Researcher: The surface this nanobody covers is a patch of helix, strands and loops that mixes charged and hydrophobic side chains. The target is a transposase, or possibly one domain of it.

Target sequence: MEEKYLYQLAEFVLPGDVLHYFSIVNIESNSSLLRIYLDEKMEKELSDDLHFESKGFMAAVEVTDFPIRDHKVILVLRRRRWVDIRTGKSFSLPLQIDITASGVRYSKEFGAFLKETYGDIPSDLPYT

Starting nanobody: EVQLVESGGGLVQAGGSLRLSCAASGSISSIVITRWYRQAPGKQRELVASISSDGETYYVDSVKGRFTISRDNAENTLYLQMNSLKPEDTAVYYCWDLREGGLYVRYWGQGTQVTVSS

Here is the predicted structure of the unmutated complex.
């Protein structure tokens, strides 16, 4: 009941559709920083038979998103690693969403805001 | 990019038959495995049948002996022959591809409705 509304709020404040494909597995914070750890959900269709085996996660990628109140927000994303048992080939599925702005480590929405506001995406983020 | 389009759904009486088709188009890459899924109202989407690139098939117990999955590689079309249909087979049926052309990429069809009346 309360968890349902907390999920809805998180879905609203995080980049579009990220919680559709990723689960929050940890949150770390201090006085000025919020790190949100997001692991790619287990792809049910890949686990439906013995054709594929889950082999952990790829290296984490950090993405800067809009600040939440007085905190800088870093999303720490890990994508799942799969193995095709028949060939031994290792792979990850391409993301169905475009989380980052092109060529930078900002969320798509935040990168667009920064570009509109400052005319470019700064290397060091201003906070309000 | 691959596009999947299902067809062949409709209304049928219990005990009847339907054949579903899933046509693949676009930048056709090699098949790793293709599948039919279904989703009944208020239920989670479930696997129905699959066929791998080498022709190995799998069926869930509830459809074994009644459904047959097949492929026409020349036409890039996946089929599901559904015989002895039951009201509990009523669902939206989706095709699903996992293809490999350097990277593994999954594709979903839009779905086709199958309704089995008693």
């Amino acid at each position: 009941m309360e968890e349902k509304y907390l999920y809805q709020l998180a879905e609203f404040v995080l980049p579009g559709d990220v919680l559709h494909y990723f689960s929050i597995v940890n949150i770390e914070s201090n006085s000025s920083l919020l790190r949100i750890y997001l692991d790619e959900k287990m792809e049910k269709e890949l686990s439906d038979d013995l054709h594929f085996e889950s082999k952990g996660f790829m290296a984490a990628v950090e993405v800067t998103d809009f600040p939440i109140r007085d905190h800088k927000v870093i999303l720490v994303l890990r994508r799942r690693r799969w193995v095709d048992i028949r060939t031994g080939k290792s792979f990850s599925l391409p993301l169905q969403i475009d989380i980052t702005a092109s060529g930078v480590r900002y969320s798509k929405e935040f990168g667009a805001f920064l570009k509109e506001t400052y005319g470019d995406i700064p290397s060091d983020l201003p906070y309000t | 990019e691959v596009q999947l389009v299902e067809s062949g759904g409709g209304l049928v009486q219990a005990g009847g038959s339907l054949r579903l088709s899933c046509a693949a188009s676009g930048s056709i890459s090699s098949i790793v495995i293709t599948r039919w899924y279904r989703q009944a109202p208020g239920k989670q989407r479930e696997l129905v049948a699959s066929i791998s690139s080498d022709g190995e098939t799998y069926y869930v117990d509830s459809v074994k002996g009644r459904f047959t999955i097949s492929r026409d590689n020349a036409e890039n079309t996946l089929y599901l022959q559904m015989n002895s249909l039951k009201p509990e087979d009523t669902a939206v049926y989706y095709c699903w591809d996992l293809r490999e052309g350097g990277l593994y990429v999954r594709y979903w069809g839009q779905g086709t409705q199958v309704t089995v009346s008693s």

Modeller: Every structure and outcome here comes from computation, with no laboratory measurement. Numbering runs sequentially along each chain, without an antibody scheme. Each round mutates the parent, the best binder so far.

Researcher: The first round is I33->V in CDR1. The starting design has no reliable pose, so I33 has no known partners. Does the binder become less sticky?

Modeller: No, it is predicted to become stickier, and this is the new parent. V33 rests against the target's H51 and F52. Those contacts don't explain why a slightly smaller side chain helps.

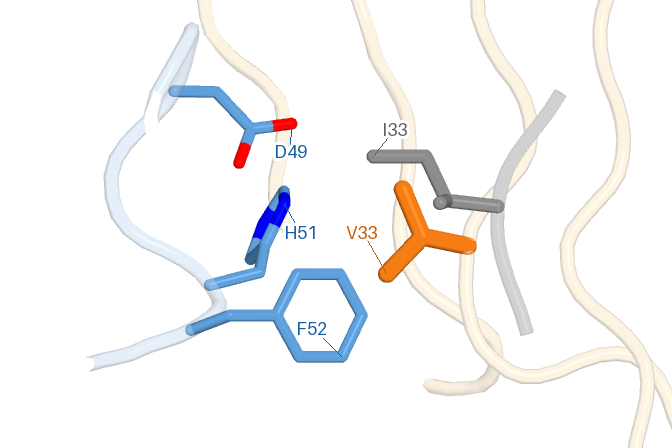
I33->V beside target D49, H51 and F52, with the old side chain gray, the new one orange and target residues blue. These views use one predicted model apiece and draw its polar contacts as dashes; some don't hold up in repeat predictions, and the text doesn't count them.

Researcher: Next come S52->D in CDR2, where serine touches target H51, and L103->K in CDR3, where leucine has no lasting partner. Up, down or flat?

Modeller: Predicted binding is down. D52 still touches H51, and K103 finds nothing. Binder Y37 gains target E45, but V33, R35 and L47 lose contacts with target H51, L46 and D49, respectively. Neither mutation can be blamed alone.

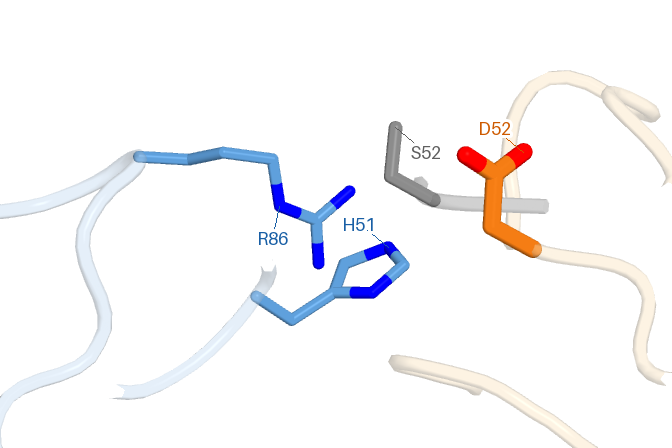
S52->D with target H51 and R86.

Researcher: Y58 in CDR2 lies against target D49 and L50. Is Y58->F an improvement on the parent?

Modeller: No, a large predicted step backward, with no reliable pose. Only a hydroxyl is removed. It may suit that partly polar spot, but the contacts don't account for so large an effect.

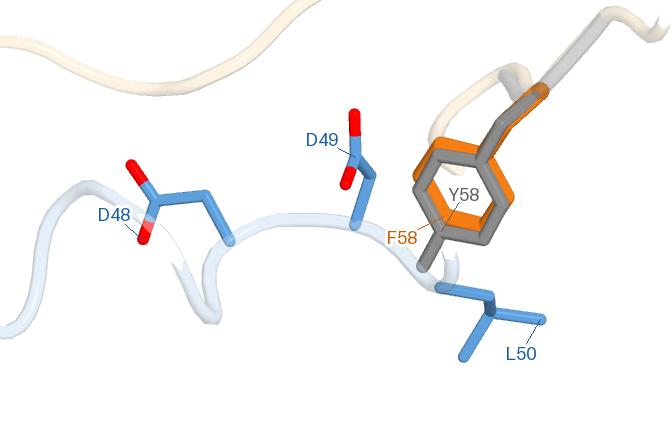
Y58->F laid onto the parent's pose, near target D48, D49 and L50.

Researcher: Take S52->D, again beside target H51, with E100->T in CDR3, where glutamate forms a salt bridge to target K89. Does the pair weaken or strengthen binding?

Modeller: It weakens predicted binding. D52 hydrogen-bonds to H51 and forms a salt bridge with target R86, but T100 only grazes K89. Binder Y58 and R106 also lose target L50 and E45, respectively. Giving up the K89 charge pair may outweigh the gains, though that isn't isolated.

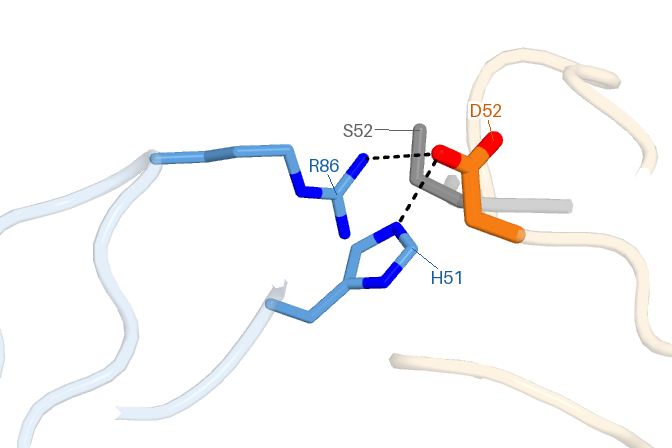
S52->D alongside target H51 and R86.

Researcher: R35 in CDR1 hydrogen-bonds to the backbone of target E45 and L46 and pairs with D49. L98 in CDR3 touches target F52 and F91. Do R35->K and L98->I improve binding, or are they a liability?

Modeller: They improve predicted binding, and both enter the parent. K35 keeps the E45 bond and D49 salt bridge, and I98 keeps both phenylalanines. Binder Y37 shifts from target D48 to E45, binder L47 leaves D48, and binder Y104 gains a hydrogen bond to target T87. Similar chemistry in new shapes may seat the binder better, but the credit can't be divided.

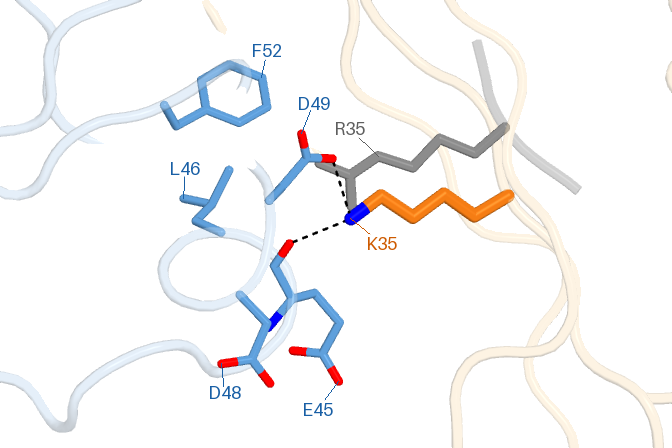
R35->K among target E45, L46, D48, D49 and F52.

Researcher: L103 still has no lasting partner. If I introduce L103->K alone, does binding go down?

Modeller: No, it holds about steady in the prediction, and the parent stays. K103 also makes no stable contact, which probably explains the tolerance.

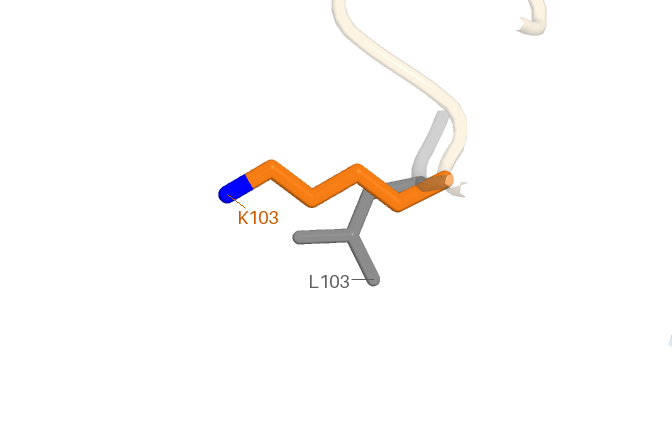
L103->K, with no target residue near enough to draw.

Researcher: Y104 in CDR3 hydrogen-bonds to target D84 and T87 and lies against D84, K89 and F91. Does Y104->D make the binder less sticky?

Modeller: Yes, far less sticky by prediction, with no dependable pose. Aspartate removes the ring and puts negative charge near D84, and both probably hurt.

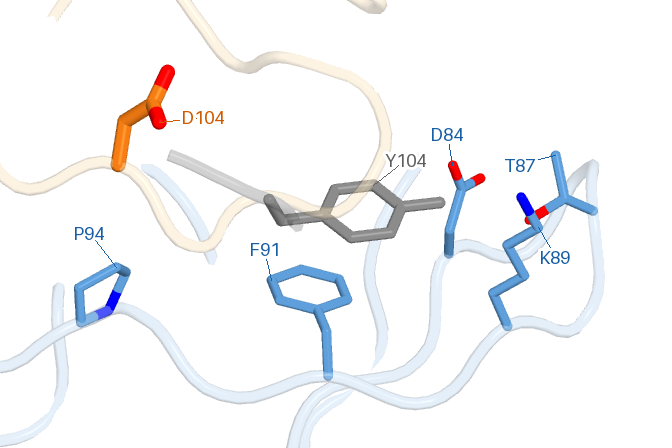
Y104->D laid onto the parent's pose, near target D84, T87, K89 and F91.

Researcher: Now Y104->H, at that same site, with R106->A in CDR3. R106 forms a salt bridge with target E43 and touches L93. Up, down or flat?

Modeller: Sharply down in the model, and the pose is uncertain. Histidine lacks tyrosine's reach and alanine cannot pair with E43, so either or both could be responsible.

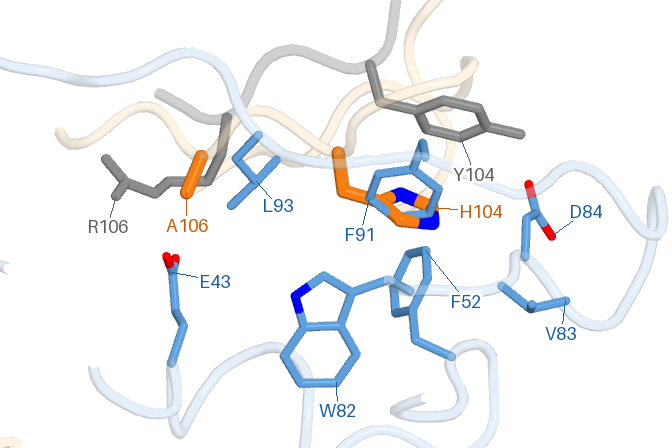
Y104->H and R106->A laid onto the parent's pose, near target E43, D84, F91 and L93.

Researcher: Is R106->H alone, replacing that partner of E43 and L93, an improvement?

Modeller: No, a predicted step backward. H106 keeps L93 but loses the salt bridge, while binder I98 trades target F91 for L46. A long, positive side chain seems useful here.

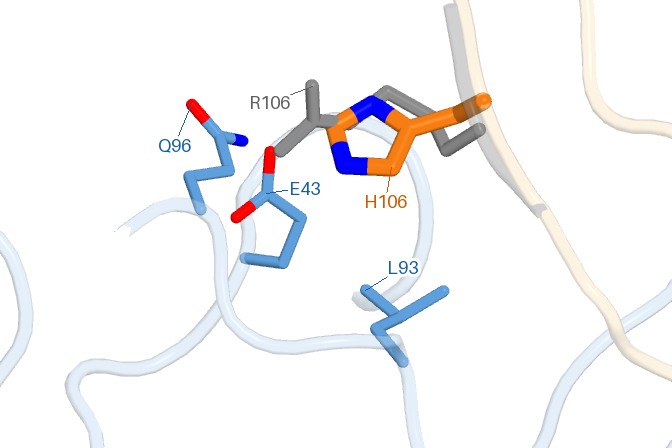
R106->H with target E43, L93 and Q96.

Researcher: V33 touches target H51 and F52, and Y104 sits by target D84, T87, K89 and F91. Do V33->L and Y104->I weaken or strengthen binding?

Modeller: They greatly weaken predicted binding, leaving no trustworthy pose. Isoleucine offers neither tyrosine's ring nor its hydroxyl, a plausible cause, though leucine's different shape may contribute.

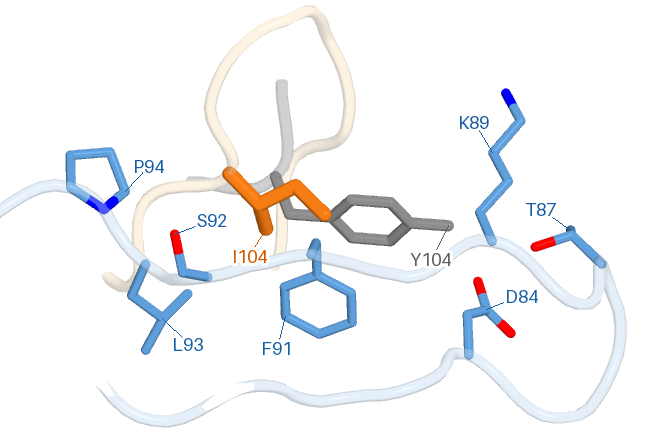
Y104->I laid onto the parent's pose, near target D84, T87, K89 and F91.

Researcher: I98 lies against target F52 and F91, the latter shared with Y104. Does I98->M with Y104->H improve binding, or is it a liability?

Modeller: It is a severe predicted liability, with no settled pose. Losing the tyrosine could be enough, so this says little about methionine.

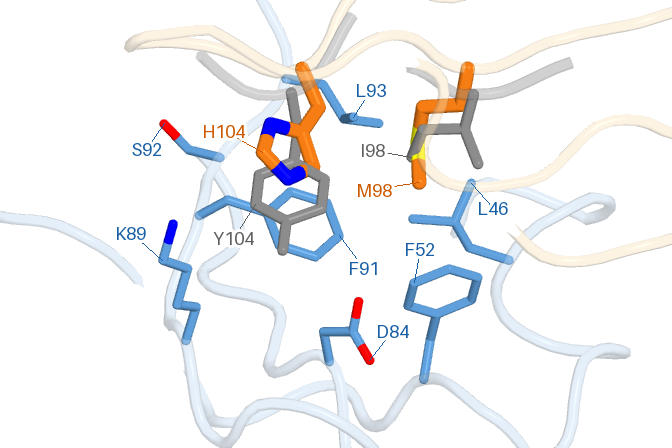
Y104->H and I98->M among target L46, F52, D84, K89 and F91.

Researcher: V33 and S52 both touch target H51, and V33 also reaches F52. If I introduce V33->P and S52->T, does binding go down?

Modeller: Yes, predicted binding drops steeply, and no clear pose emerges. Proline may distort CDR1, or threonine's extra methyl may crowd H51. The two aren't separated.

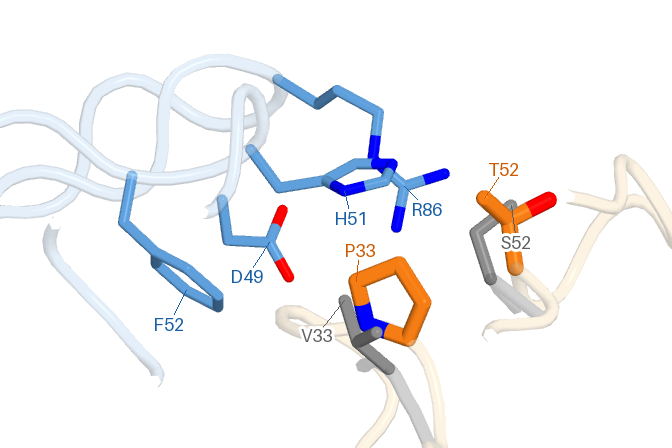
V33->P and S52->T laid onto the parent's pose, near target D49, H51, F52 and R86.

Researcher: V32 in CDR1 rests on target F52. With V32->D, is the binder less sticky?

Modeller: Yes, much less in the prediction, with no reliable placement. Burying a charge against a phenylalanine, near the target's acidic D84, is probably costly.

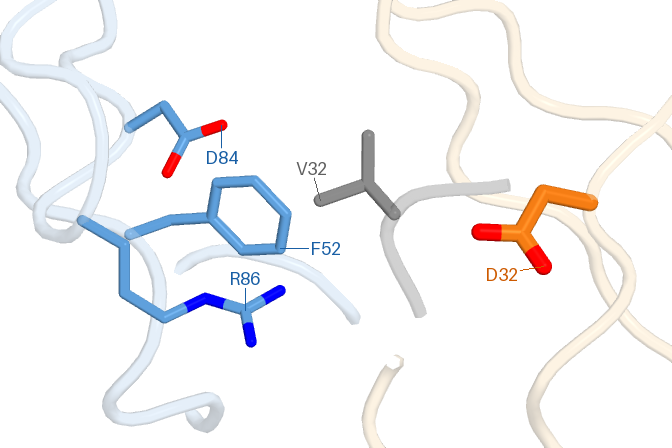
V32->D laid onto the parent's pose, near target F52, D84 and R86.

Researcher: V33->I restores the original residue where valine touches target H51 and F52. It comes with G101->D in CDR3, where glycine has no lasting contact. Up, down or flat?

Modeller: Roughly flat, as modelled, so neither is kept. I33 retains F52, but both it and binder S52 lack the H51 contact, and D101 finds no partner. Isoleucine is tolerated in this setting, so valine's early advantage may depend on context.

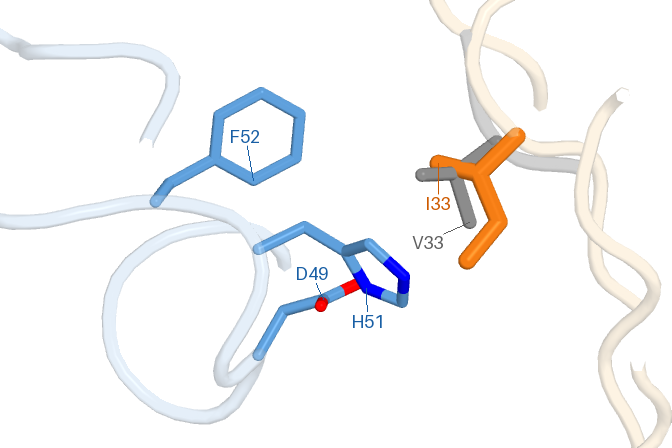
V33->I beside target D49, H51 and F52.

Researcher: S53 in CDR2 hydrogen-bonds to target R86, and Y104 to target D84 and T87. Is S53->I with Y104->N an improvement?

Modeller: No, a major predicted setback, without a credible pose. Isoleucine's side chain cannot hydrogen-bond, and asparagine probably cannot replace the ring against target K89 and F91. Their shares are unknown.

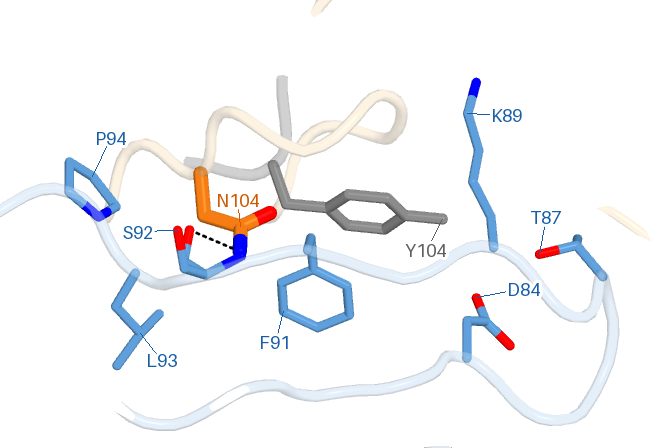
Y104->N among target D84, T87, K89 and F91.

Researcher: S52 touches target H51, and V105 in CDR3 touches target P94. Do S52->D and V105->N weaken or strengthen binding?

Modeller: They strengthen predicted binding, and both are kept. D52 hydrogen-bonds to H51 and pairs with target R86, while N105 stays on P94. Binder I98 gains target L46, and binder R106 bonds to the P94 backbone. The added charge pair plausibly helps, but S52->D appears in two weaker variants with other companions and an earlier parent, so it can't take sole credit.

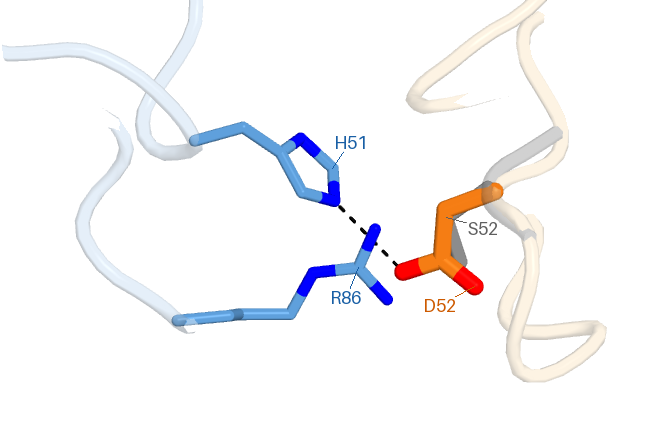
S52->D next to target H51 and R86.

Researcher: Which design is best overall?

Modeller: That one, carrying I33->V, R35->K, S52->D, L98->I and V105->N. It is predicted to bind far better than the start, with moderate confidence in the interface.

Final nanobody: EVQLVESGGGLVQAGGSLRLSCAASGSISSIVVTKWYRQAPGKQRELVASIDSDGETYYVDSVKGRFTISRDNAENTLYLQMNSLKPEDTAVYYCWDIREGGLYNRYWGQGTQVTVSS

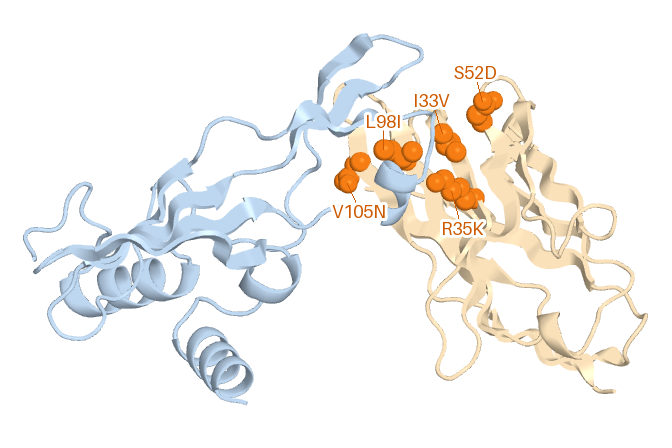
The final complex, with the target pale blue, the binder pale orange and side chains that differ from the start as orange spheres.

Researcher: What does this target want from a binder?

Modeller: The predictions favor compact hydrophobic side chains at binder positions 32, 33 and 98 around target F52, and tyrosine at 104 against target D84, K89 and F91. Around these they favor complementary charges: binder K35 with target D49, E100 with K89, R106 with E43, and D52 and D54 with R86, which binder S53 also hydrogen-bonds. The binder's Y37, W96 and W108 cover target E45 in the helix. Binder positions 101 and 103 appear to tolerate charge.

They argue against aspartate at 32, phenylalanine at 58 and giving up the arginine at 106. Above all, they disfavor replacing Y104, since every variant without it loses a reliable pose, although only aspartate is tried there alone.